# Side-chain substitutions in a minibinder for a DUF4367 protein

The target is a DUF4367 domain-containing protein from Mediterraneibacter.

Target sequence: MESIESEDIDEIKAYKDIARVMGDSLVRLKYKPEDMVLKKYSIDSEQRRVTLFYQYGEQVIRYAMYTNSKDSSLGQKTVDNLINEYKVENGEKQIQVKEYEVKNTKEKRYIAEFEYKDVQYQLKGIMEKDEFEKILKNLFFCIKMRKFFKSQLFTYQRTITKEGGR

Starting binder sequence: MDPDELVIEITKFEIRMKKKGKLTPELKKVVYRLVNYVLLDDELKKKVLKAYEEELESIEKGDPDALKRVLEKVENQ

This is the structural model for those sequences.
Amino acid sequence: MESIESEDIDEIKAYKDIARVMGDSLVRLKYKPEDMVLKKYSIDSEQRRVTLFYQYGEQVIRYAMYTNSKDSSLGQKTVDNLINEYKVENGEKQIQVKEYEVKNTKEKRYIAEFEYKDVQYQLKGIMEKDEFEKILKNLFFCIKMRKFFKSQLFTYQRTITKEGGR
Amino acid sequence: MDPDELVIEITKFEIRMKKKGKLTPELKKVVYRLVNYVLLDDELKKKVLKAYEEELESIEKGDPDALKRVLEKVENQ
């Protein structure tokens, strides 16, 4: 195991920064595969747009949160072939998942989309089906942070890149 | 290409260079600056994308200087 202190501290700080922007809408990845580590993240507090980029082997897994779904990260177009659509249950919630066959490989790309408290969420990446679904089944819907974060809009207007990702 | 996809590809390149032992402090700084340009400013994003596409063959070959040239093109325009 690489340094637990370094990676744990970075993700904890990242979610504290994100919580100041997202408040009660924040949905955290509680479960992740051991070798899936946060590499970079960006926060646009003005638009309430957040993207996290995790390294998973040689892949990068993206977790995005948007309040404006007009054109950005939720609408990815891909040359991969859509081969399945299904739903994964998380308590009372059902999360739409699209499975794509990655061109010229045996790998599968998964895109999950859901909404929580007027925020659109997308998890996207090439990984094992079982691990992708386990992430979704273990999402943590944060309920109790609403009053602490009312003033974040004045303090956050730039993207923060995780130091380890350079 | 959308900005998150460009960040993904730059990050994949960084991962490959680290695995090959070619991720120098200078290259880490290049990656950091490129990612910030892509995420912070739509006009800089367009410049990075154009320069990235011009270096695509070098990037695919794993040339450790490819992203340095991308950054130079963006900052010298």

All structures and effects on binding described here are computed predictions, not laboratory measurements.

## 1. E14Y + L39S

With the starting design as the point of comparison, the predicted binding outcome for E14Y + L39S is a loss. Originally, E14 in the binder's first helix forms a salt bridge with target K40, and L39 in its second helix rests against target S42. The variant gives up both the negative charge and the hydrophobic bulk, and cannot be placed reliably on the target. The starting design stays.

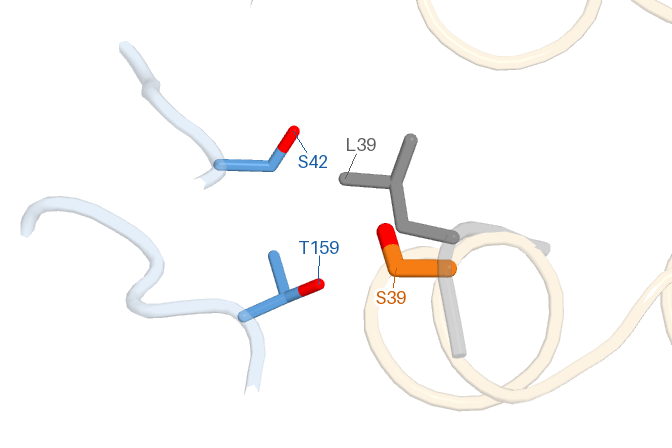
L39S overlaid on the earlier pose near target S42 and T159, with the old side chain gray, the new one orange and target residues blue. The close-ups each come from a single predicted structure, whose polar contacts are dashed; the text goes by what most predictions agree on, which may be fewer bonds.

## 2. I8T + E14R + N36S

The computed effect of I8T + E14R + N36S on target engagement is a large reduction, and the variant is dropped. Binder I8, in the first helix, lies against target F53, V60 and R62, whereas binder N36 only grazes target T161. No dependable pose emerges. Threonine offers less nonpolar surface than isoleucine, and arginine at 14 would face a lysine of like charge, so either could be responsible.

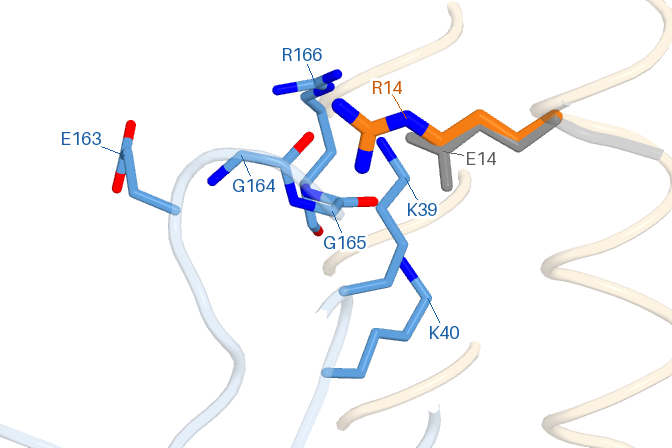
E14R overlaid on the earlier pose, with target K39, K40 and E163 through R166.

## 3. E5A + I8R

With E5A + I8R, the binder is predicted to hold the target far more loosely. Alanine cannot maintain the salt bridge from binder E5 to target K124, and arginine brings a positive charge to a largely nonpolar patch beside target R62. These explanations are inferences, since the variant's placement is uncertain. The starting design remains the best so far.

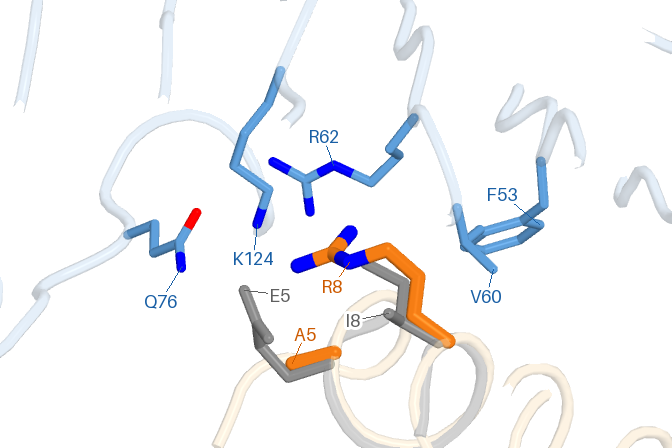
I8R and E5A overlaid on the earlier pose, with target F53, V60, R62, Q76 and K124.

## 4. E5D + T11Y

Consider E5D + T11Y. The modelled affinity is raised, and this variant becomes the best design so far. Binder D5, though shorter than glutamate, keeps the salt bridge to target K124. Further along the first helix, T11 contacted target K40 and V60, while Y11 lies against K39, K40 and F53. A broad ring suits the hydrocarbon stems of lysines, which may contribute to the gain.

The pose also shifts. Binder E14 switches its salt bridge from target K40 to K39, binder N36 hydrogen-bonds to target K40, and binder L39 reaches target F53 as binder D4 leaves it.

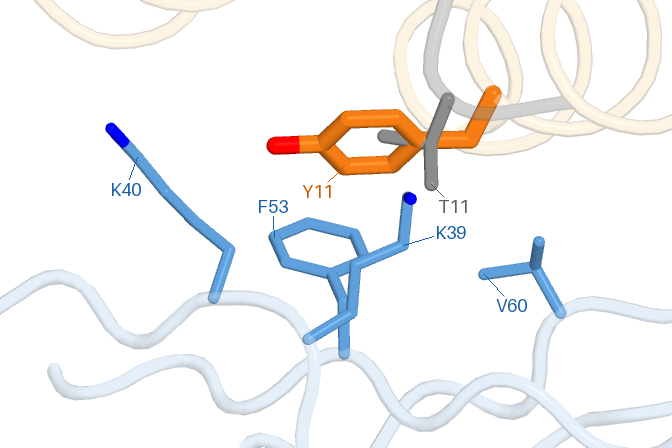
T11Y beside target K39, K40, F53 and V60.

## 5. I15A + Y32E

The I15A + Y32E form is expected to grip the target more tightly, and both substitutions are carried forward. In the binder's second helix, Y32 scarcely reached target K40, but E32 forms a salt bridge with it, plausibly supplying the charge partner that lysine lost earlier. Binder A15 retains isoleucine's contact with target E58 and gives up Q55.

The pose moves again, taking binder Y11 and L39 off target F53 and separating binder K45 from the like-charged target R49. Relief of that repulsion may also help.

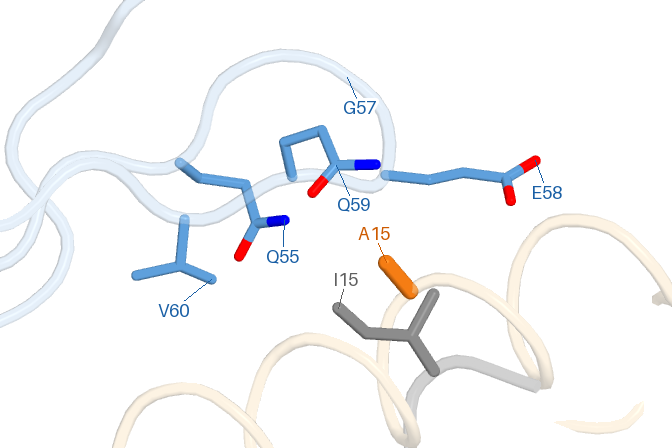
I15A beside target Q55, G57, E58, Q59 and V60.

## 6. D5E + Y11S

The predicted affinity with D5E + Y11S trails that of the best design so far by a wide margin. The model settles on no credible pose, and the variant is discarded. Glutamate at binder position 5 paired with target K124 in the starting design, so suspicion falls mainly on serine, which is too small to replace the ring lying against target K39 and K40.

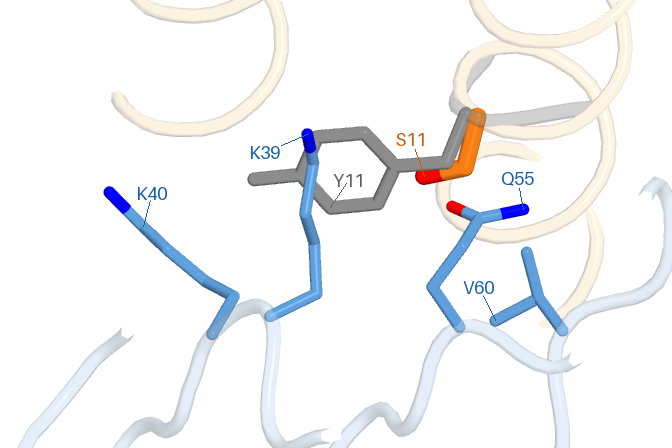
Y11S overlaid on the earlier pose, with target K39, K40, Q55 and V60.

## 7. K19L + K45Y

Against the best design so far, the computed binding outcome for K19L + K45Y is a gain, and both substitutions are kept. Binder K19, late in the first helix, both touched target E58 and formed a salt bridge with it. Leucine keeps only the packing. Position 45, in the binder's third helix, has no persistent target contact before or after. The contacts do not explain the gain, though the removal of positive charge may suit a target surface rich in lysine and arginine.

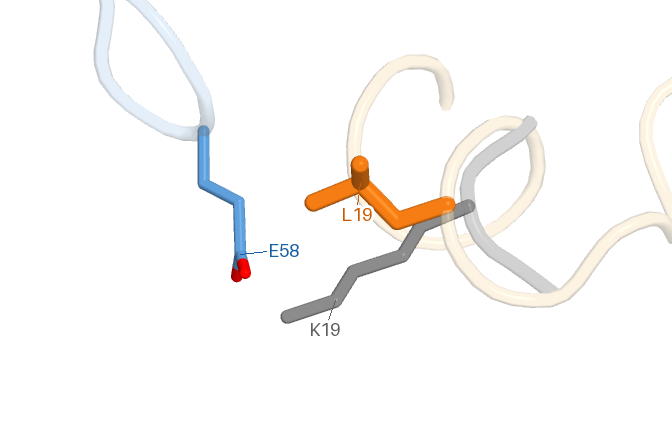
K19L beside target E58.

## 8. D5S + E14L

Predicted target engagement falls sharply with D5S + E14L, and neither substitution is retained. Binder D5 paired with target K124, and binder E14 with target K39. Neutral side chains can form neither salt bridge, which probably explains why no trustworthy pose is found, although the separate cost of each is unknown.

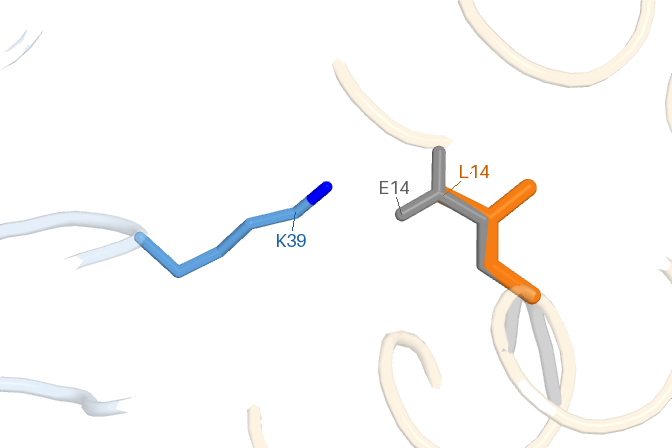
E14L overlaid on the earlier pose, with target K39.

## 9. Y11F + L39K

Y11F + L39K is predicted to bind much more loosely than the best design so far, which stays. Binder F11 still lies against target K39 and K40 and adds F53, while binder A15 reaches target Q55. However, binder L39 packed against target K40 and S42, and the lysine replacing it only brushes S42. The salt bridge from binder E32 to target K40 also disappears. A positive charge introduced near K40 is a plausible cause, though the missing tyrosine hydroxyl may matter too.

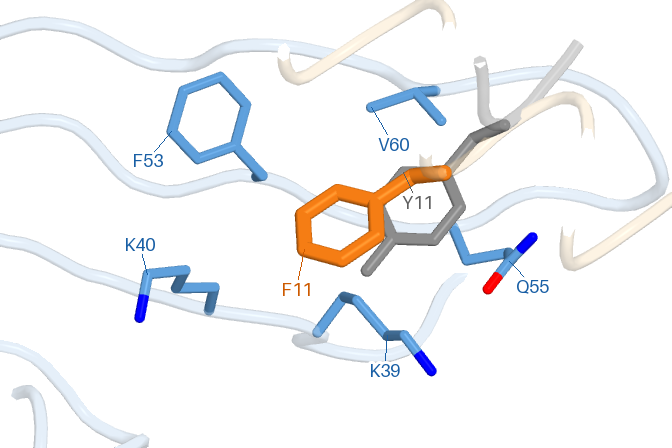
Y11F beside target K39, K40, F53, Q55 and V60.

## 10. D4E + D41N + S58A

Consider D4E + D41N + S58A. Relative to the best design so far, predicted affinity is raised, and all three substitutions are carried forward. Near the start of the binder's first helix, E4 does what D4 did: it forms salt bridges with target R49 and R62, hydrogen-bonds to T51, and packs against T51, F53 and R62. Binder positions 41, in a loop, and 58, in the third helix, remain without lasting target contacts.

The contacts therefore leave the gain unexplained. Glutamate and alanine generally favor helices more than aspartate and serine do, so a steadier binder is one possibility.

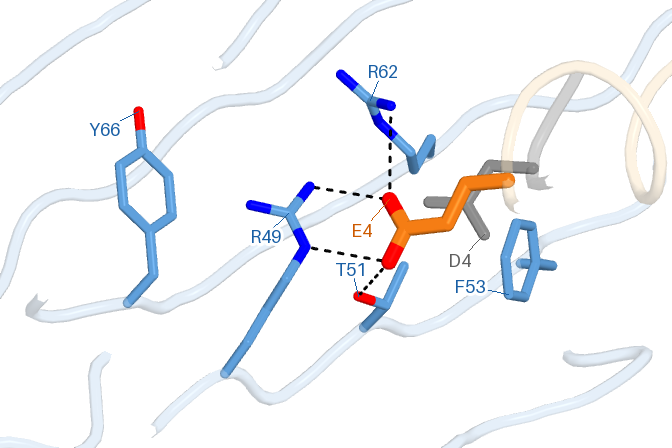
D4E beside target R49, T51, F53, R62 and Y66.

## 11. D2N + Y11I

The D2N + Y11I form grips the target less tightly in the model and is set aside. Binder position 2, ahead of the first helix, only skims the target loop around G75 with either residue. Binder I11 keeps target K39 but trades K40 for V60. Binder K12 gains contacts with target Q59 and V60, and binder A15 with target Q55, yet the salt bridges from binder D5 to target K124 and binder E32 to target K40 are lost. The added packing apparently does not compensate.

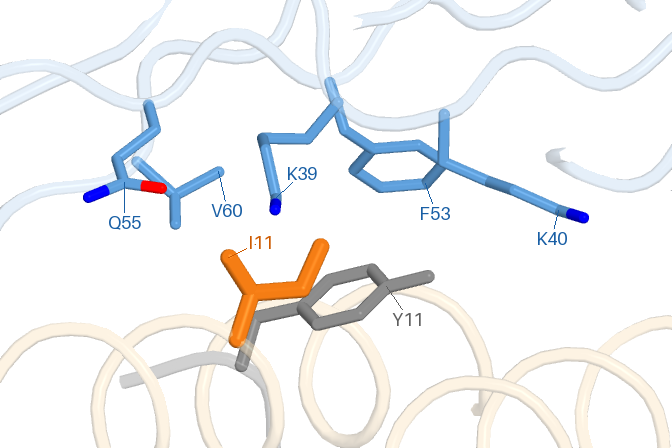
Y11I beside target K39, K40, F53, Q55 and V60.

## 12. I8F + L40A

The affinity computed for I8F + L40A falls far short of the best design so far, which is retained. Binder L40 had no consistent target contact, whereas binder I8 fitted against target F53, V60 and R62. With no reliable pose, the cause is uncertain. Phenylalanine may be too bulky for that site despite being hydrophobic, or alanine at 40 may weaken the binder's own fold.

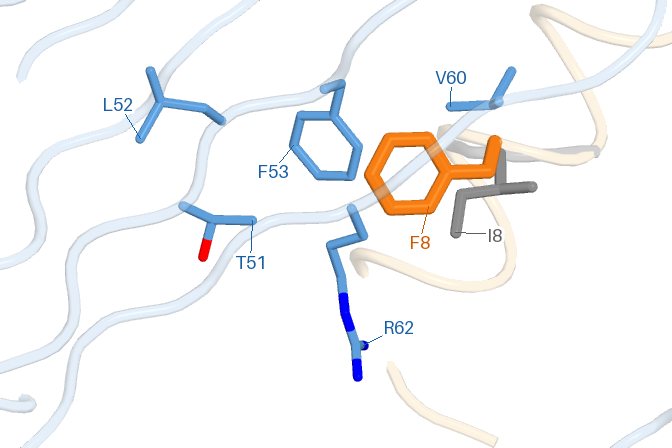
I8F overlaid on the earlier pose, with target T51, L52, F53, V60 and R62.

## 13. V7A + E9A + L40H

For V7A + E9A + L40H, the predicted binding outcome is a large loss, so the variant is dropped. In the binder's first helix, V7 packed against target F53, which alanine hardly reaches, and E9 formed a salt bridge with target K77, which alanine cannot make. Binder H40, like the leucine before it, has no stable target contact. Binder L39 gains a contact with target F53, seemingly too little to offset the losses.

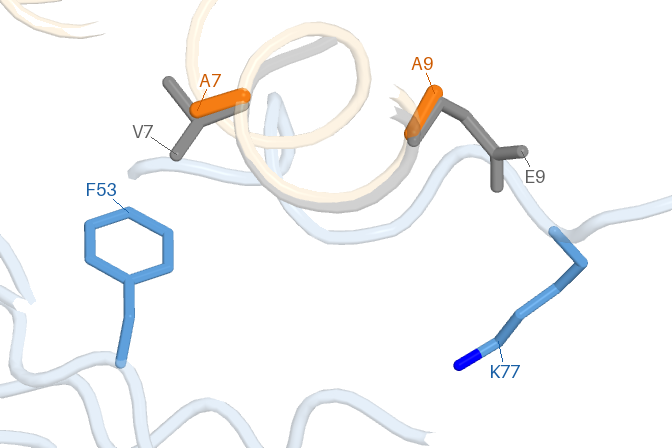
V7A and E9A beside target F53 and K77.

## 14. I8R + N36D

The modelled effect of I8R + N36D on target engagement is a steep reduction, and the best design so far is unchanged. The binder adopts a different pose, in which its R8 hydrogen-bonds to target Q59 instead of packing against F53, V60 and R62. Binder D36 turns asparagine's hydrogen bond with target K40 into a salt bridge. That favorable pairing apparently cannot make up for the loss of the hydrophobic anchor.

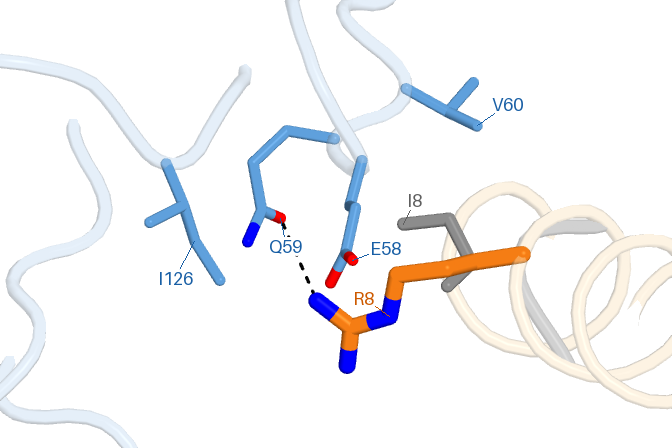
I8R with the old binder overlaid on the new pose, near target E58, Q59, V60 and I126.

## 15. E4D + A15R

With E4D + A15R, the binder is expected to bind far more loosely, and the variant is discarded. Binder D4 keeps its salt bridge to target R62 and its packing against F53 and R62, but loses R49 and T51. Binder R15 extends beyond alanine's contact with target E58 to touch Q55 and G57 and hydrogen-bond to the G57 backbone. Accommodating this long side chain may pull the other end of the helix out of position.

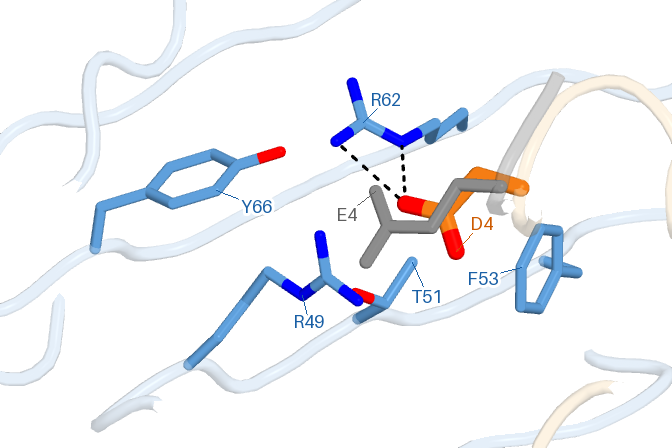
E4D beside target R49, T51, F53, R62 and Y66.

## 16. E4D + L39M

Consider E4D + L39M. Predicted affinity is lowered, and neither substitution is kept. This time binder D4 holds both target R49 and R62, but again loses T51. Binder M39 preserves leucine's packing against target K40 and adds S42. Glutamate's extra reach may make the T51 hydrogen bond easier to maintain, although aspartate managed it in an earlier design and methionine may share the cost.

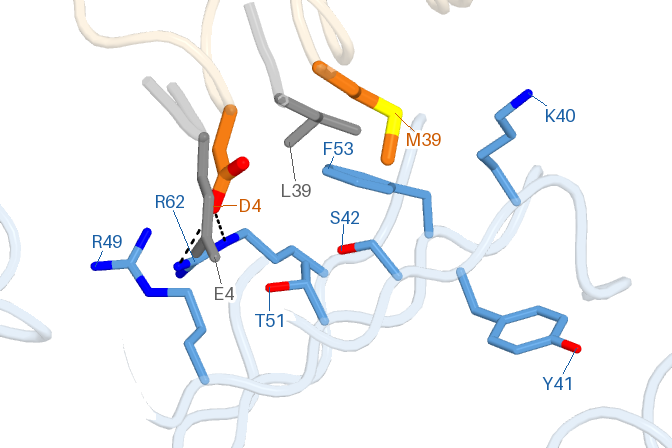
E4D and L39M with target K40, Y41, S42, R49, T51, F53 and R62.

## 17. E14T + V35A

The E14T + V35A form is predicted to grip the target much less tightly and is not carried forward. Threonine cannot replace the salt bridge from binder E14 to target K39, and alanine shrinks the surface that binder V35, in the second helix, presents to target K40. Both plausibly contribute, but the model offers no convincing pose to inspect.

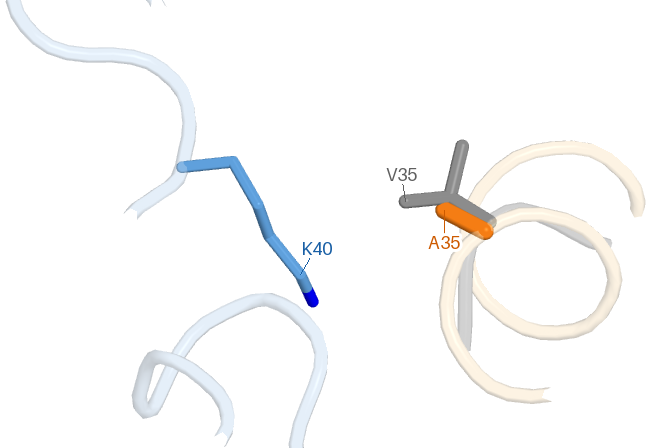
V35A overlaid on the earlier pose, with target K40.

## What the target asks of a binder

The best design overall is variant 10, which carries D4E + E5D + T11Y + I15A + K19L + Y32E + D41N + K45Y + S58A. Its interface is modelled with confidence, and it is predicted to bind far better than the starting design.

Final binder sequence: MDPEDLVIEIYKFEARMKLKGKLTPELKKVVERLVNYVLLNDELYKKVLKAYEEELEAIEKGDPDALKRVLEKVENQ

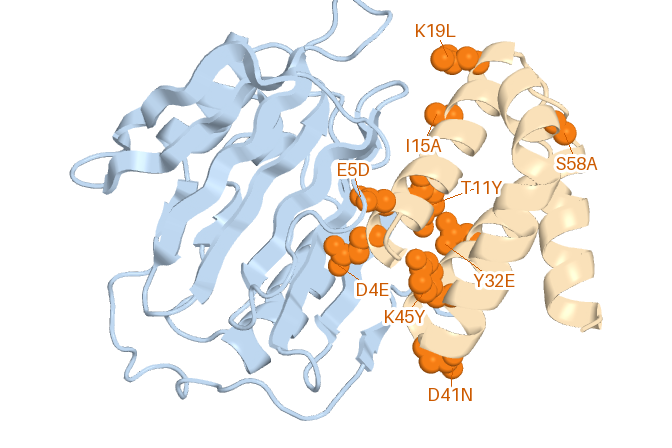
The final complex, with the target pale blue, the binder pale orange and side chains that differ from the start as orange spheres.

Because substitutions came in groups, each position's preference is an inference. The predictions favor acidic side chains facing the target's positive charges: binder E4 for target R49 and R62, with a hydrogen bond to T51, and binder D5, E9, E14 and E32 for target K124, K77, K39 and K40, respectively.

They also favor closely fitted packing. Binder V7 and I8 cover target F53, with I8 extending to V60 and R62. Binder Y11 lies against target K39 and K40, while binder V35, L39 and the hydrogen-bonding N36 gather around K40. Beside target E58, a small alanine at binder position 15 and a neutral leucine at 19 suffice.

On the binder, the predictions argue against removing the acids at 5, 9 and 14, shrinking V7 or V35, replacing I8 with polar or aromatic residues, replacing Y11, or putting positive charge at 8, 14, 15 or 39. Added contacts did not rescue variants that gave up established salt bridges or the packing at position 8.